The site on this Immunity protein 35 domain-containing protein from Flavobacteriales posed a problem of mixed chemistry. Much of it lies in loops, where hydrophobic side chains sit among charged groups and polar backbone, so a binder must cover nonpolar surface without leaving buried polar groups unpaired. All structures and binding effects described here were computed rather than measured.

Target sequence: MLTDKEMLEIAERFIRRVVDKSIEPMLYDNIIKKPYGNIYSFNSKESILTGNFNKSLVGNAPFLVEKETGRVVGFGTSGSLEDYLEAYENGTFTSALDTYWYPDEDRFDYK

Starting minibinder, 66 residues: SKFPNSEQLKKLQKQAEIMLKEIKPKKIPITFEKFVDRLKKRGFGFIDENPKYIEALKELFKLYLQ

Predicted structure:
């Protein structure tokens, strides 16, 4: 079982892995904590710290870091986060909605 | 020049929405300024002629923020 600190470290690696190198990403501090892991949101650092709308990102879906494994689950962008979390919790998370990222291998698994 | 051209605004919004729908499913984050730059490169240089164009683009972009 990963600690909050370990999950946060994975989340920090993930946002830098998926955002263009020219953009400094930053996690929002409104972490959703669940028994199975933590859900993070992010944007560009400049947009978060200064409100500069020109630096606001699109395509930056929220993601889960699983507490047991550290696997990252990128949620889809065509529905609400609440709907994706409900599907995950009910085990109905079955389609090509999401990308998995395995931090130890730096490996994406697309469904 | 206090009022945007309504036909140009409609064309801009239509193209912007098409681009946003492409970006969002791919999960490749881009900034608003990059999005605007792509539109200008596709022939929408008139965006700079009236601040109402940027205002309209911001409202549309917000619908695709997470």
């Amino acid at each position: 079982m990963l600690t909050d600190k370990e999950m946060l470290e994975i989340a920090e690696r993930f946002i830098r892995r998926v955002v263009d190198k020219s953009i400094e990403p930053m996690l929002y501090d409104n972490i959703i904590k669940k028994p199975y892991g933590n859900i993070y949101s992010f944007n560009s650092k400049e947009s978060i710290l200064t409100g500069n709308f020109n630096k606001s990102l699109v395509g930056n879906a929220p993601f889960l870091v699983e507490k047991e494994t550290g696997r990252v689950v990128g949620f889809g962008t065509s529905g609400s986060l609440e709907d994706y979390l409900e599907a995950y919790e009910n085990g109905t998370f079955t389609s090509a909605l999401d990308t998995y990222w395995y931090p130890d291998e730096d490996r994406f698994d697309y469904k | 020049s206090k009022f945007p051209n309504s036909e140009q605004l409609k064309k801009l919004q239509k193209q912007a929405e098409i681009m946003l729908k492409e970006i969002k499913p791919k999960k490749i984050p881009i900034t608003f300024e990059k999005f605007v730059d792509r539109l200008k490169k596709r022939g929408f240089g008139f965006i700079d002629e009236n601040p109402k164009y940027i205002e309209a683009l911001k409202e549309l972009f917000k619908l695709y923020l997470q």

Round 1 tested T31W/Y64F. In the binder, loop residue Thr31 rested against target Ile23 and Lys55, while Tyr64 in helix 4 grazed target Val58. In predicted binding, the pair made the binder inferior to the starting design, which remained the current lead. No reliable pose emerged. An indole may have been too bulky for the threonine's place, but the edits were not separated.

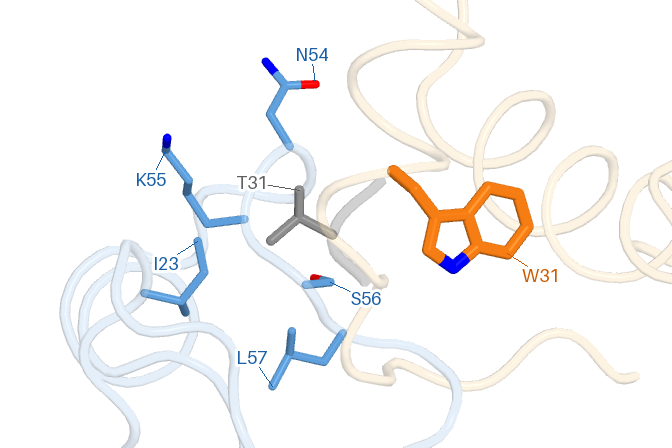
T31W laid onto the earlier pose, with the old side chain gray, the new one orange, and target Ile23 and Asn54 through Leu57 blue. Here and below, any dashes link polar atoms that lie close in one sampled model; the text counts only contacts that most of the models share.

Round 2 introduced P29S in the same loop, where the proline contacted target Val19, Leu57, Gly59 and Asn60. For this variant, computed affinity held roughly steady, and the edit was not kept. In a shifted pose, serine formed backbone hydrogen bonds with target Val18 and Asp20 and bonded to the Val58 backbone. Reduced packing, here and along helix 4, may have offset those gains.

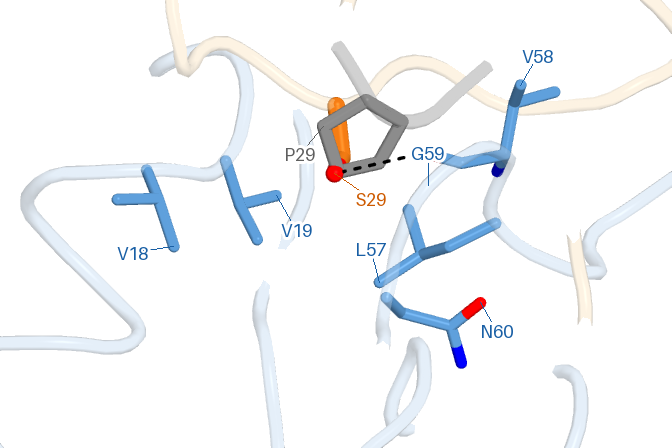
P29S beside target Val18, Val19 and Leu57 through Asn60.

Round 3 made K58S, shortening a helix 4 lysine that lay against target Phe53. With this edit, affinity was expected to stay about level, and the current lead was retained. Serine still touched the ring, suggesting that neither the lysine's length nor its charge was essential.

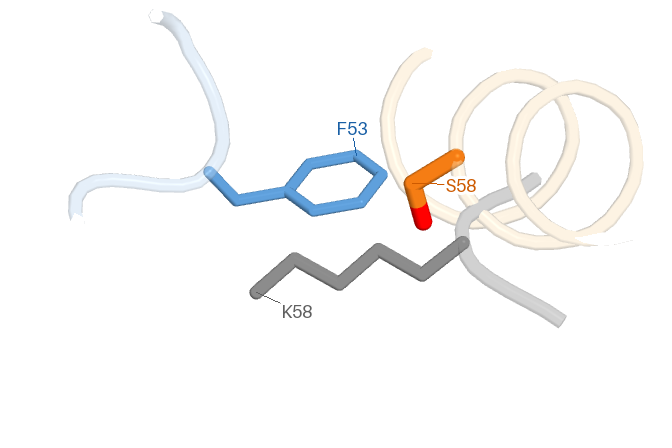
K58S beside target Phe53.

Round 4 combined F32L/E33L/Y64E. In binder helix 2, Phe32 contacted target Phe53 and Asn54, Glu33 formed a salt bridge with target Lys55, and both made backbone hydrogen bonds; binder Tyr64 brushed target Val58. The combination was predicted to bind less well than the current lead and could not be placed with confidence. Loss of the aromatic ring or the charge pair could have contributed.

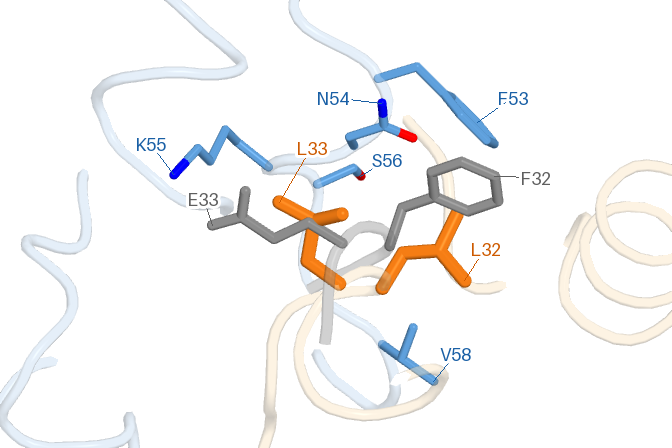
F32L/E33L with target Phe53 through Ser56 and Val58.

Round 5 examined I30L/F32Y. The backbone of binder loop residue Ile30 paired with that of target Val58, and binder Phe32 lay against target Phe53 and Asn54. Modelled affinity declined, and the pose was uncertain. Altered branching or an added hydroxyl may have disturbed a close fit, though no contacts were available to show this.

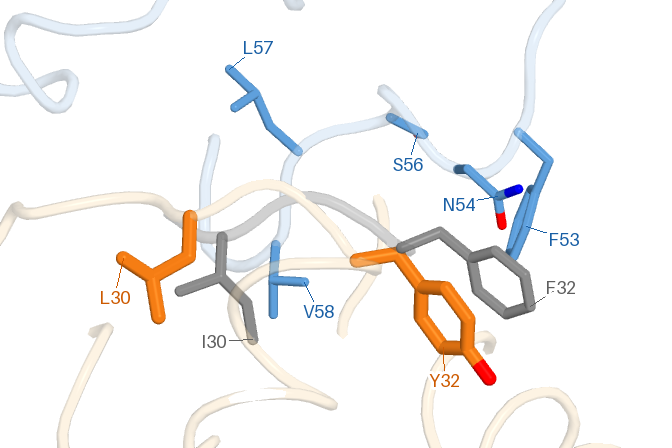
I30L/F32Y with target Phe53, Asn54 and Ser56 through Val58.

Round 6 applied K27N to a loop lysine that hydrogen-bonded to the backbone of target Gly74 and Phe75. With asparagine there, affinity was predicted to rise, and the variant became the current lead. The new residue had no persistent target contact, but the pose shifted and binder Ile28 met target Val19. The benefit may therefore have come from repositioning the loop.

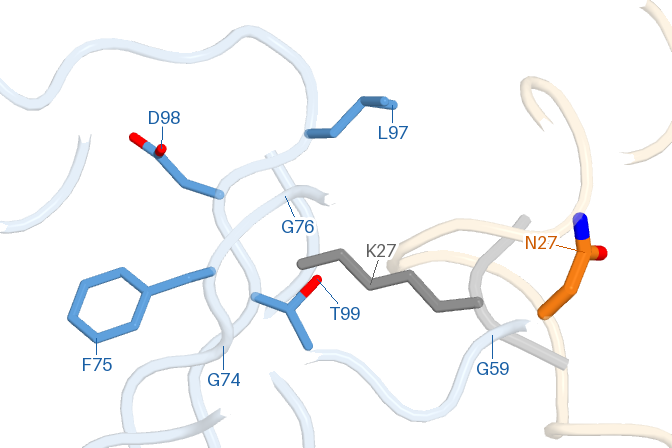
K27N with target Gly59, Gly74 through Gly76, and Leu97 through Thr99.

Round 7 tested L20V/I30L/T31V. Binder Leu20, in helix 1, and Ile30 both contacted target Val58, while binder Thr31 met target Ile23 and Lys55. In modelled binding, these edits left the design inferior to the current lead, with no dependable pose. Both variants containing I30L had fared this way, which cast suspicion on that edit without isolating it.

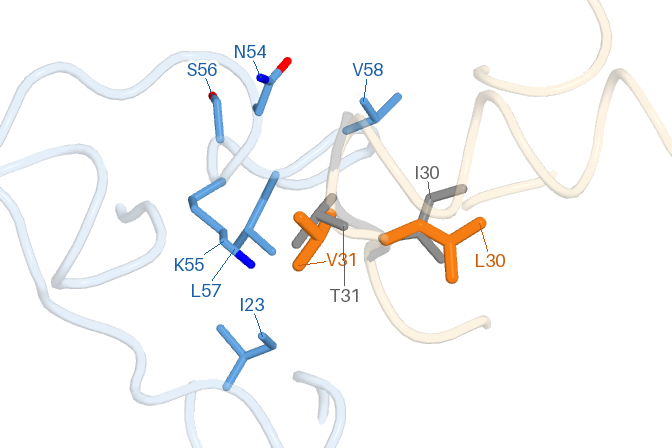
I30L/T31V with target Ile23 and Asn54 through Val58.

Round 8 introduced Y64F/L65Q in helix 4. The tyrosine only skimmed target Val58, Asn60 and Thr77, and the leucine only skimmed target Asn43, Phe53, Leu57 and Asn60. Computed affinity improved, and both edits were carried forward. Binder Gln65 hydrogen-bonded to target Ser56 and the Leu57 backbone and rested on Val58, whereas the phenylalanine made little contact. An amide plausibly suited this polar loop, although its contribution was not tested alone.

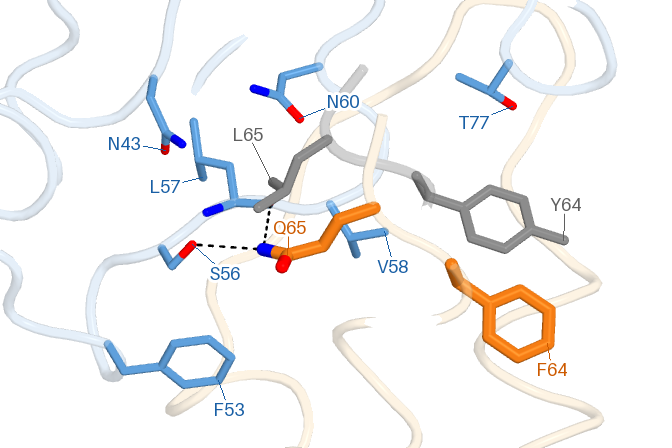
Y64F/L65Q with target Ser56, Leu57, Val58, Asn60 and Thr77.

Round 9 combined N27S/P29V/Q66D. Binder Asn27 made only glancing contacts, Pro29 lay against target Val19, Phe42, Leu57, Gly59 and Asn60, and the binder's terminal Gln66 bonded to the backbone of target Thr77. A binder carrying all three edits was expected to lose affinity. The pose shifted and valine gained backbone bonds to target Val18 and Asp20, but the bonds to target Thr77 and Leu57 disappeared, perhaps outweighing that gain.

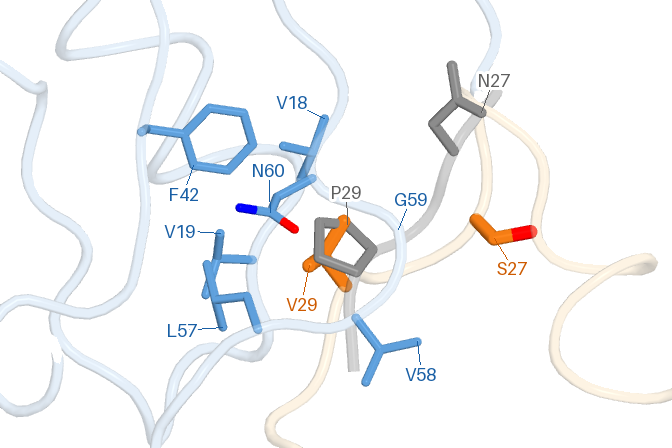
N27S/P29V with target Val18, Val19, Phe42 and Leu57 through Asn60.

Round 10 made K52G at a helix 4 position with no lasting target contact. In predicted binding, the edit made the binder superior to the current lead, and it was adopted. Glycine likewise made no steady contact. Elsewhere, binder Lys24 gained a backbone hydrogen bond to target Thr77, and binder Lys34 lost a salt bridge with target Asp20. These changes did not clearly explain the result.

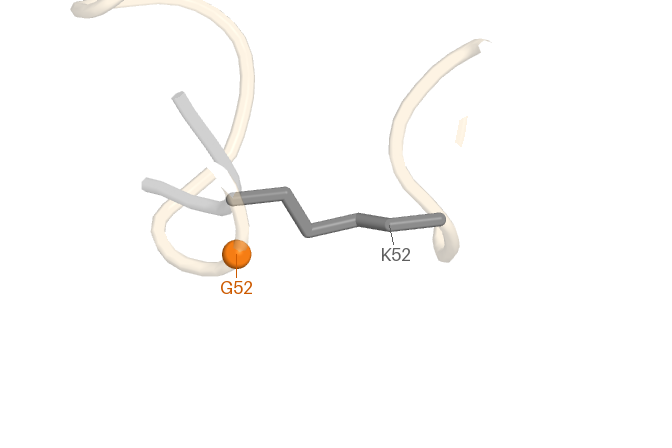
K52G, with no target residue near enough to be drawn.

Round 11 tested F3P/P29L/F61I. Binder Phe3, in a loop, had no stable target contact, and Pro29 occupied the patch around target Val18, Val19 and Phe42. Binder Phe61, in helix 4, covered target Phe53 and Ser56 through Val58. For this variant, modelled affinity improved, and it became the current lead. In a shifted pose, leucine formed backbone bonds with target Val18 and Asp20 while still reaching Phe42, and isoleucine contacted target Phe53 and Val58. Unlike proline, leucine has a backbone NH to donate, a plausible advantage, though this round alone could not apportion credit.

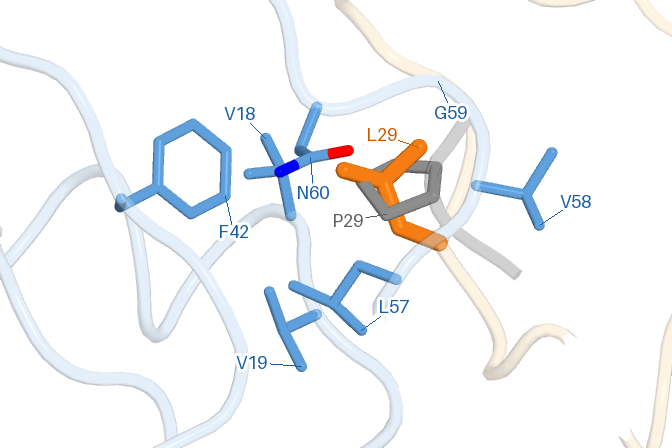
P29L with target Val18, Val19, Phe42 and Leu57 through Asn60.

Round 12 examined F35S/F64Y. Binder Phe35, in helix 2, leaned on target Val58, and binder Phe64 on target Thr77. With these edits, affinity was predicted to fall. Both replacements scarcely reached their partners, so lost nonpolar packing at either position was a reasonable explanation.

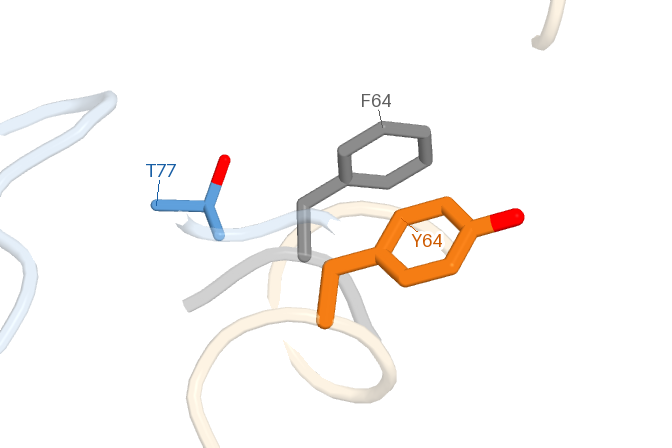
F64Y beside target Thr77.

Round 13 made the single reversion I61F, where isoleucine contacted target Phe53 and Val58. In computed binding, it left the design far inferior to the current lead. Phenylalanine kept only the Val58 contact, and binder Pro25 and Lys26 lost touch with target Asp98. The ring had reached target Phe53 in earlier designs, so it apparently fitted less well in the pose adopted since round 11.

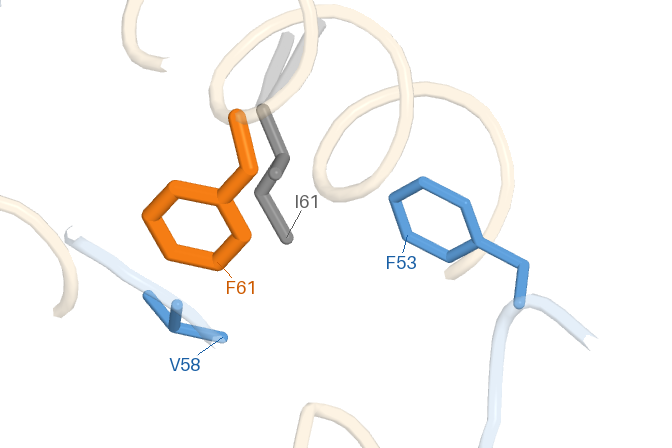
I61F with target Phe53 and Val58.

Round 14 introduced Q8K/K24V/P25K in helix 1. Binder Gln8 and Lys24 had no persistent target contacts at this stage, while Pro25 touched target Asp98. Predicted affinity improved, and all three edits entered the current lead. Binder Val24 met target Gly59, the backbone of binder Lys25 bonded to target Tyr110, and binder Lys8 found no steady partner. Binder Asn27 also gained contacts with target Val18 and Phe108, and binder Ile28 paired with the backbone of target Val18, suggesting that the edits together seated the adjoining loop more closely.

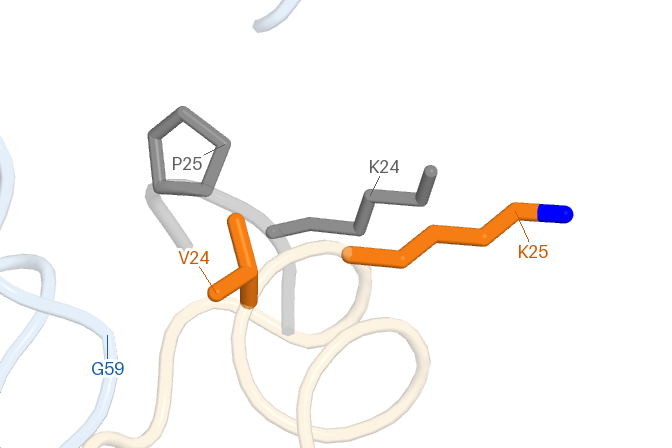
K24V/P25K near target Gly59, with the old binder laid onto the new pose.

Round 15 tested the reversion L29P. The leucine made backbone bonds with target Val18 and Asp20 and contacted Val18, Val19, Phe42, Gly59 and Asn60. With proline restored, affinity was expected to fall sharply. Proline preserved much of the packing but neither bond, and binder Asn27 lost its contacts with target Val18 and Phe108. Backbone pairing therefore appeared important in this pose.

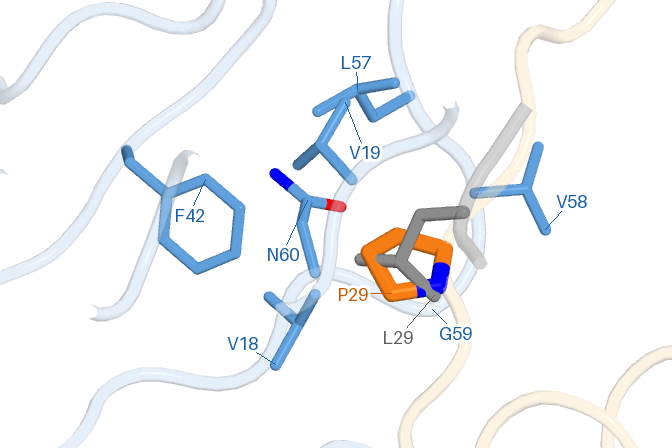
L29P with target Val18, Val19, Phe42 and Leu57 through Asn60.

Round 16 combined K25R/L29P/F64Y. The lysine's backbone bonded to target Tyr110, the leucine paired with target Val18 and Asp20, and the phenylalanine rested on target Thr77. In modelled binding, the variant was far inferior to the current lead. Arginine's backbone bonded to target Thr99 instead, and tyrosine contacted target Thr77 and Ser78, but binder positions 28 and 29 lost their backbone pairing. Given round 15, proline was probably sufficient to explain the drop.

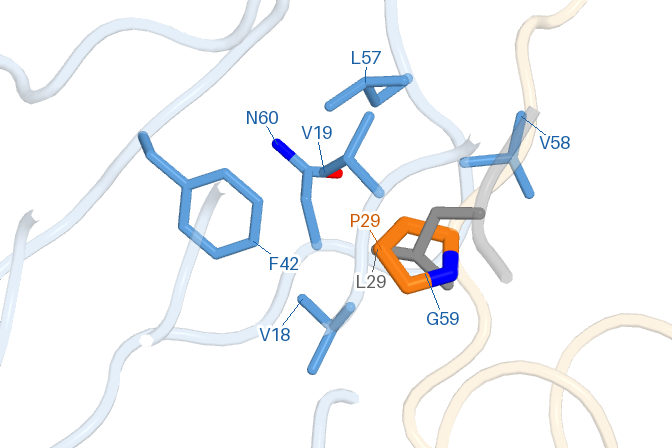
L29P in the triple variant, with target Val18, Val19, Phe42 and Leu57 through Asn60.

Round 17 examined N27Q/L29Q. Binder Asn27 contacted target Val18 and Phe108 and hydrogen-bonded to Tyr110, while binder Leu29 covered the patch around target Val19 and Phe42. For this variant, computed affinity declined steeply. Binder Gln29 kept the backbone pairing and added bonds to the backbone of target Gly59 and Asn60, but no longer packed against Val18 or Phe42. Binder Gln27 lacked the bond to target Tyr110. The added polar contacts seemingly could not repay these losses, though neither edit was tested alone.

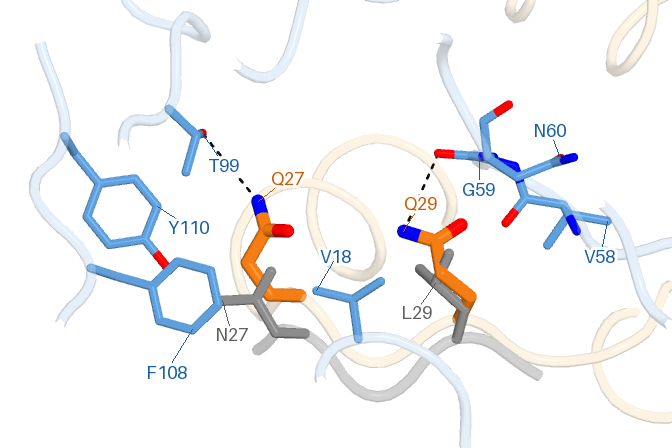
N27Q/L29Q with target Val18, Gly59, Asn60, Phe108 and Tyr110.

The best design overall came from round 14 and carried F3P/Q8K/K24V/P25K/K27N/P29L/K52G/F61I/Y64F/L65Q. It was predicted to bind far better than the starting design, with a confidently modelled interface.

Final sequence: SKPPNSEKLKKLQKQAEIMLKEIVKKNILITFEKFVDRLKKRGFGFIDENPGYIEALKELIKLFQQ

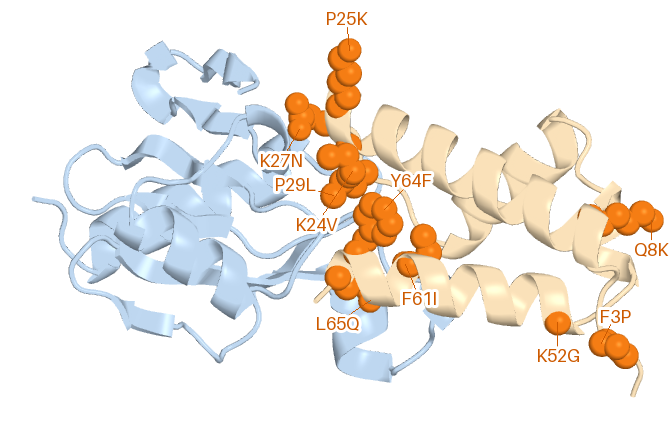
The final complex, with the target pale blue, the binder pale orange, and side chains that differ from the start shown as orange spheres.

The predictions favored a binder whose residues 28 to 33 paired, backbone to backbone, with target Val18, Asp20, Asn54, Ser56 and Val58. Binder position 29 did best with leucine, which offered both a backbone NH and a nonpolar side chain reaching target Phe42. Variants with serine, valine or glutamine there made the same backbone bonds without a predicted gain. In the final pose, binder position 61 favored isoleucine over phenylalanine against target Phe53 and Val58. Asparagine was preferred to lysine at binder position 27, where it eventually bonded to target Tyr110.

Evidence from combined edits was less specific, but it supported keeping the binder's Ile30, Thr31 and Glu33, phenylalanines at 32, 35 and 64, and a glutamine at 65 facing target Ser56 and Asn60. Binder position 58 tolerated serine. The predictions argued most strongly against restoring proline at 29 or phenylalanine at 61 in the final pose, and against trading nonpolar packing in the binder's loop for additional polar contacts.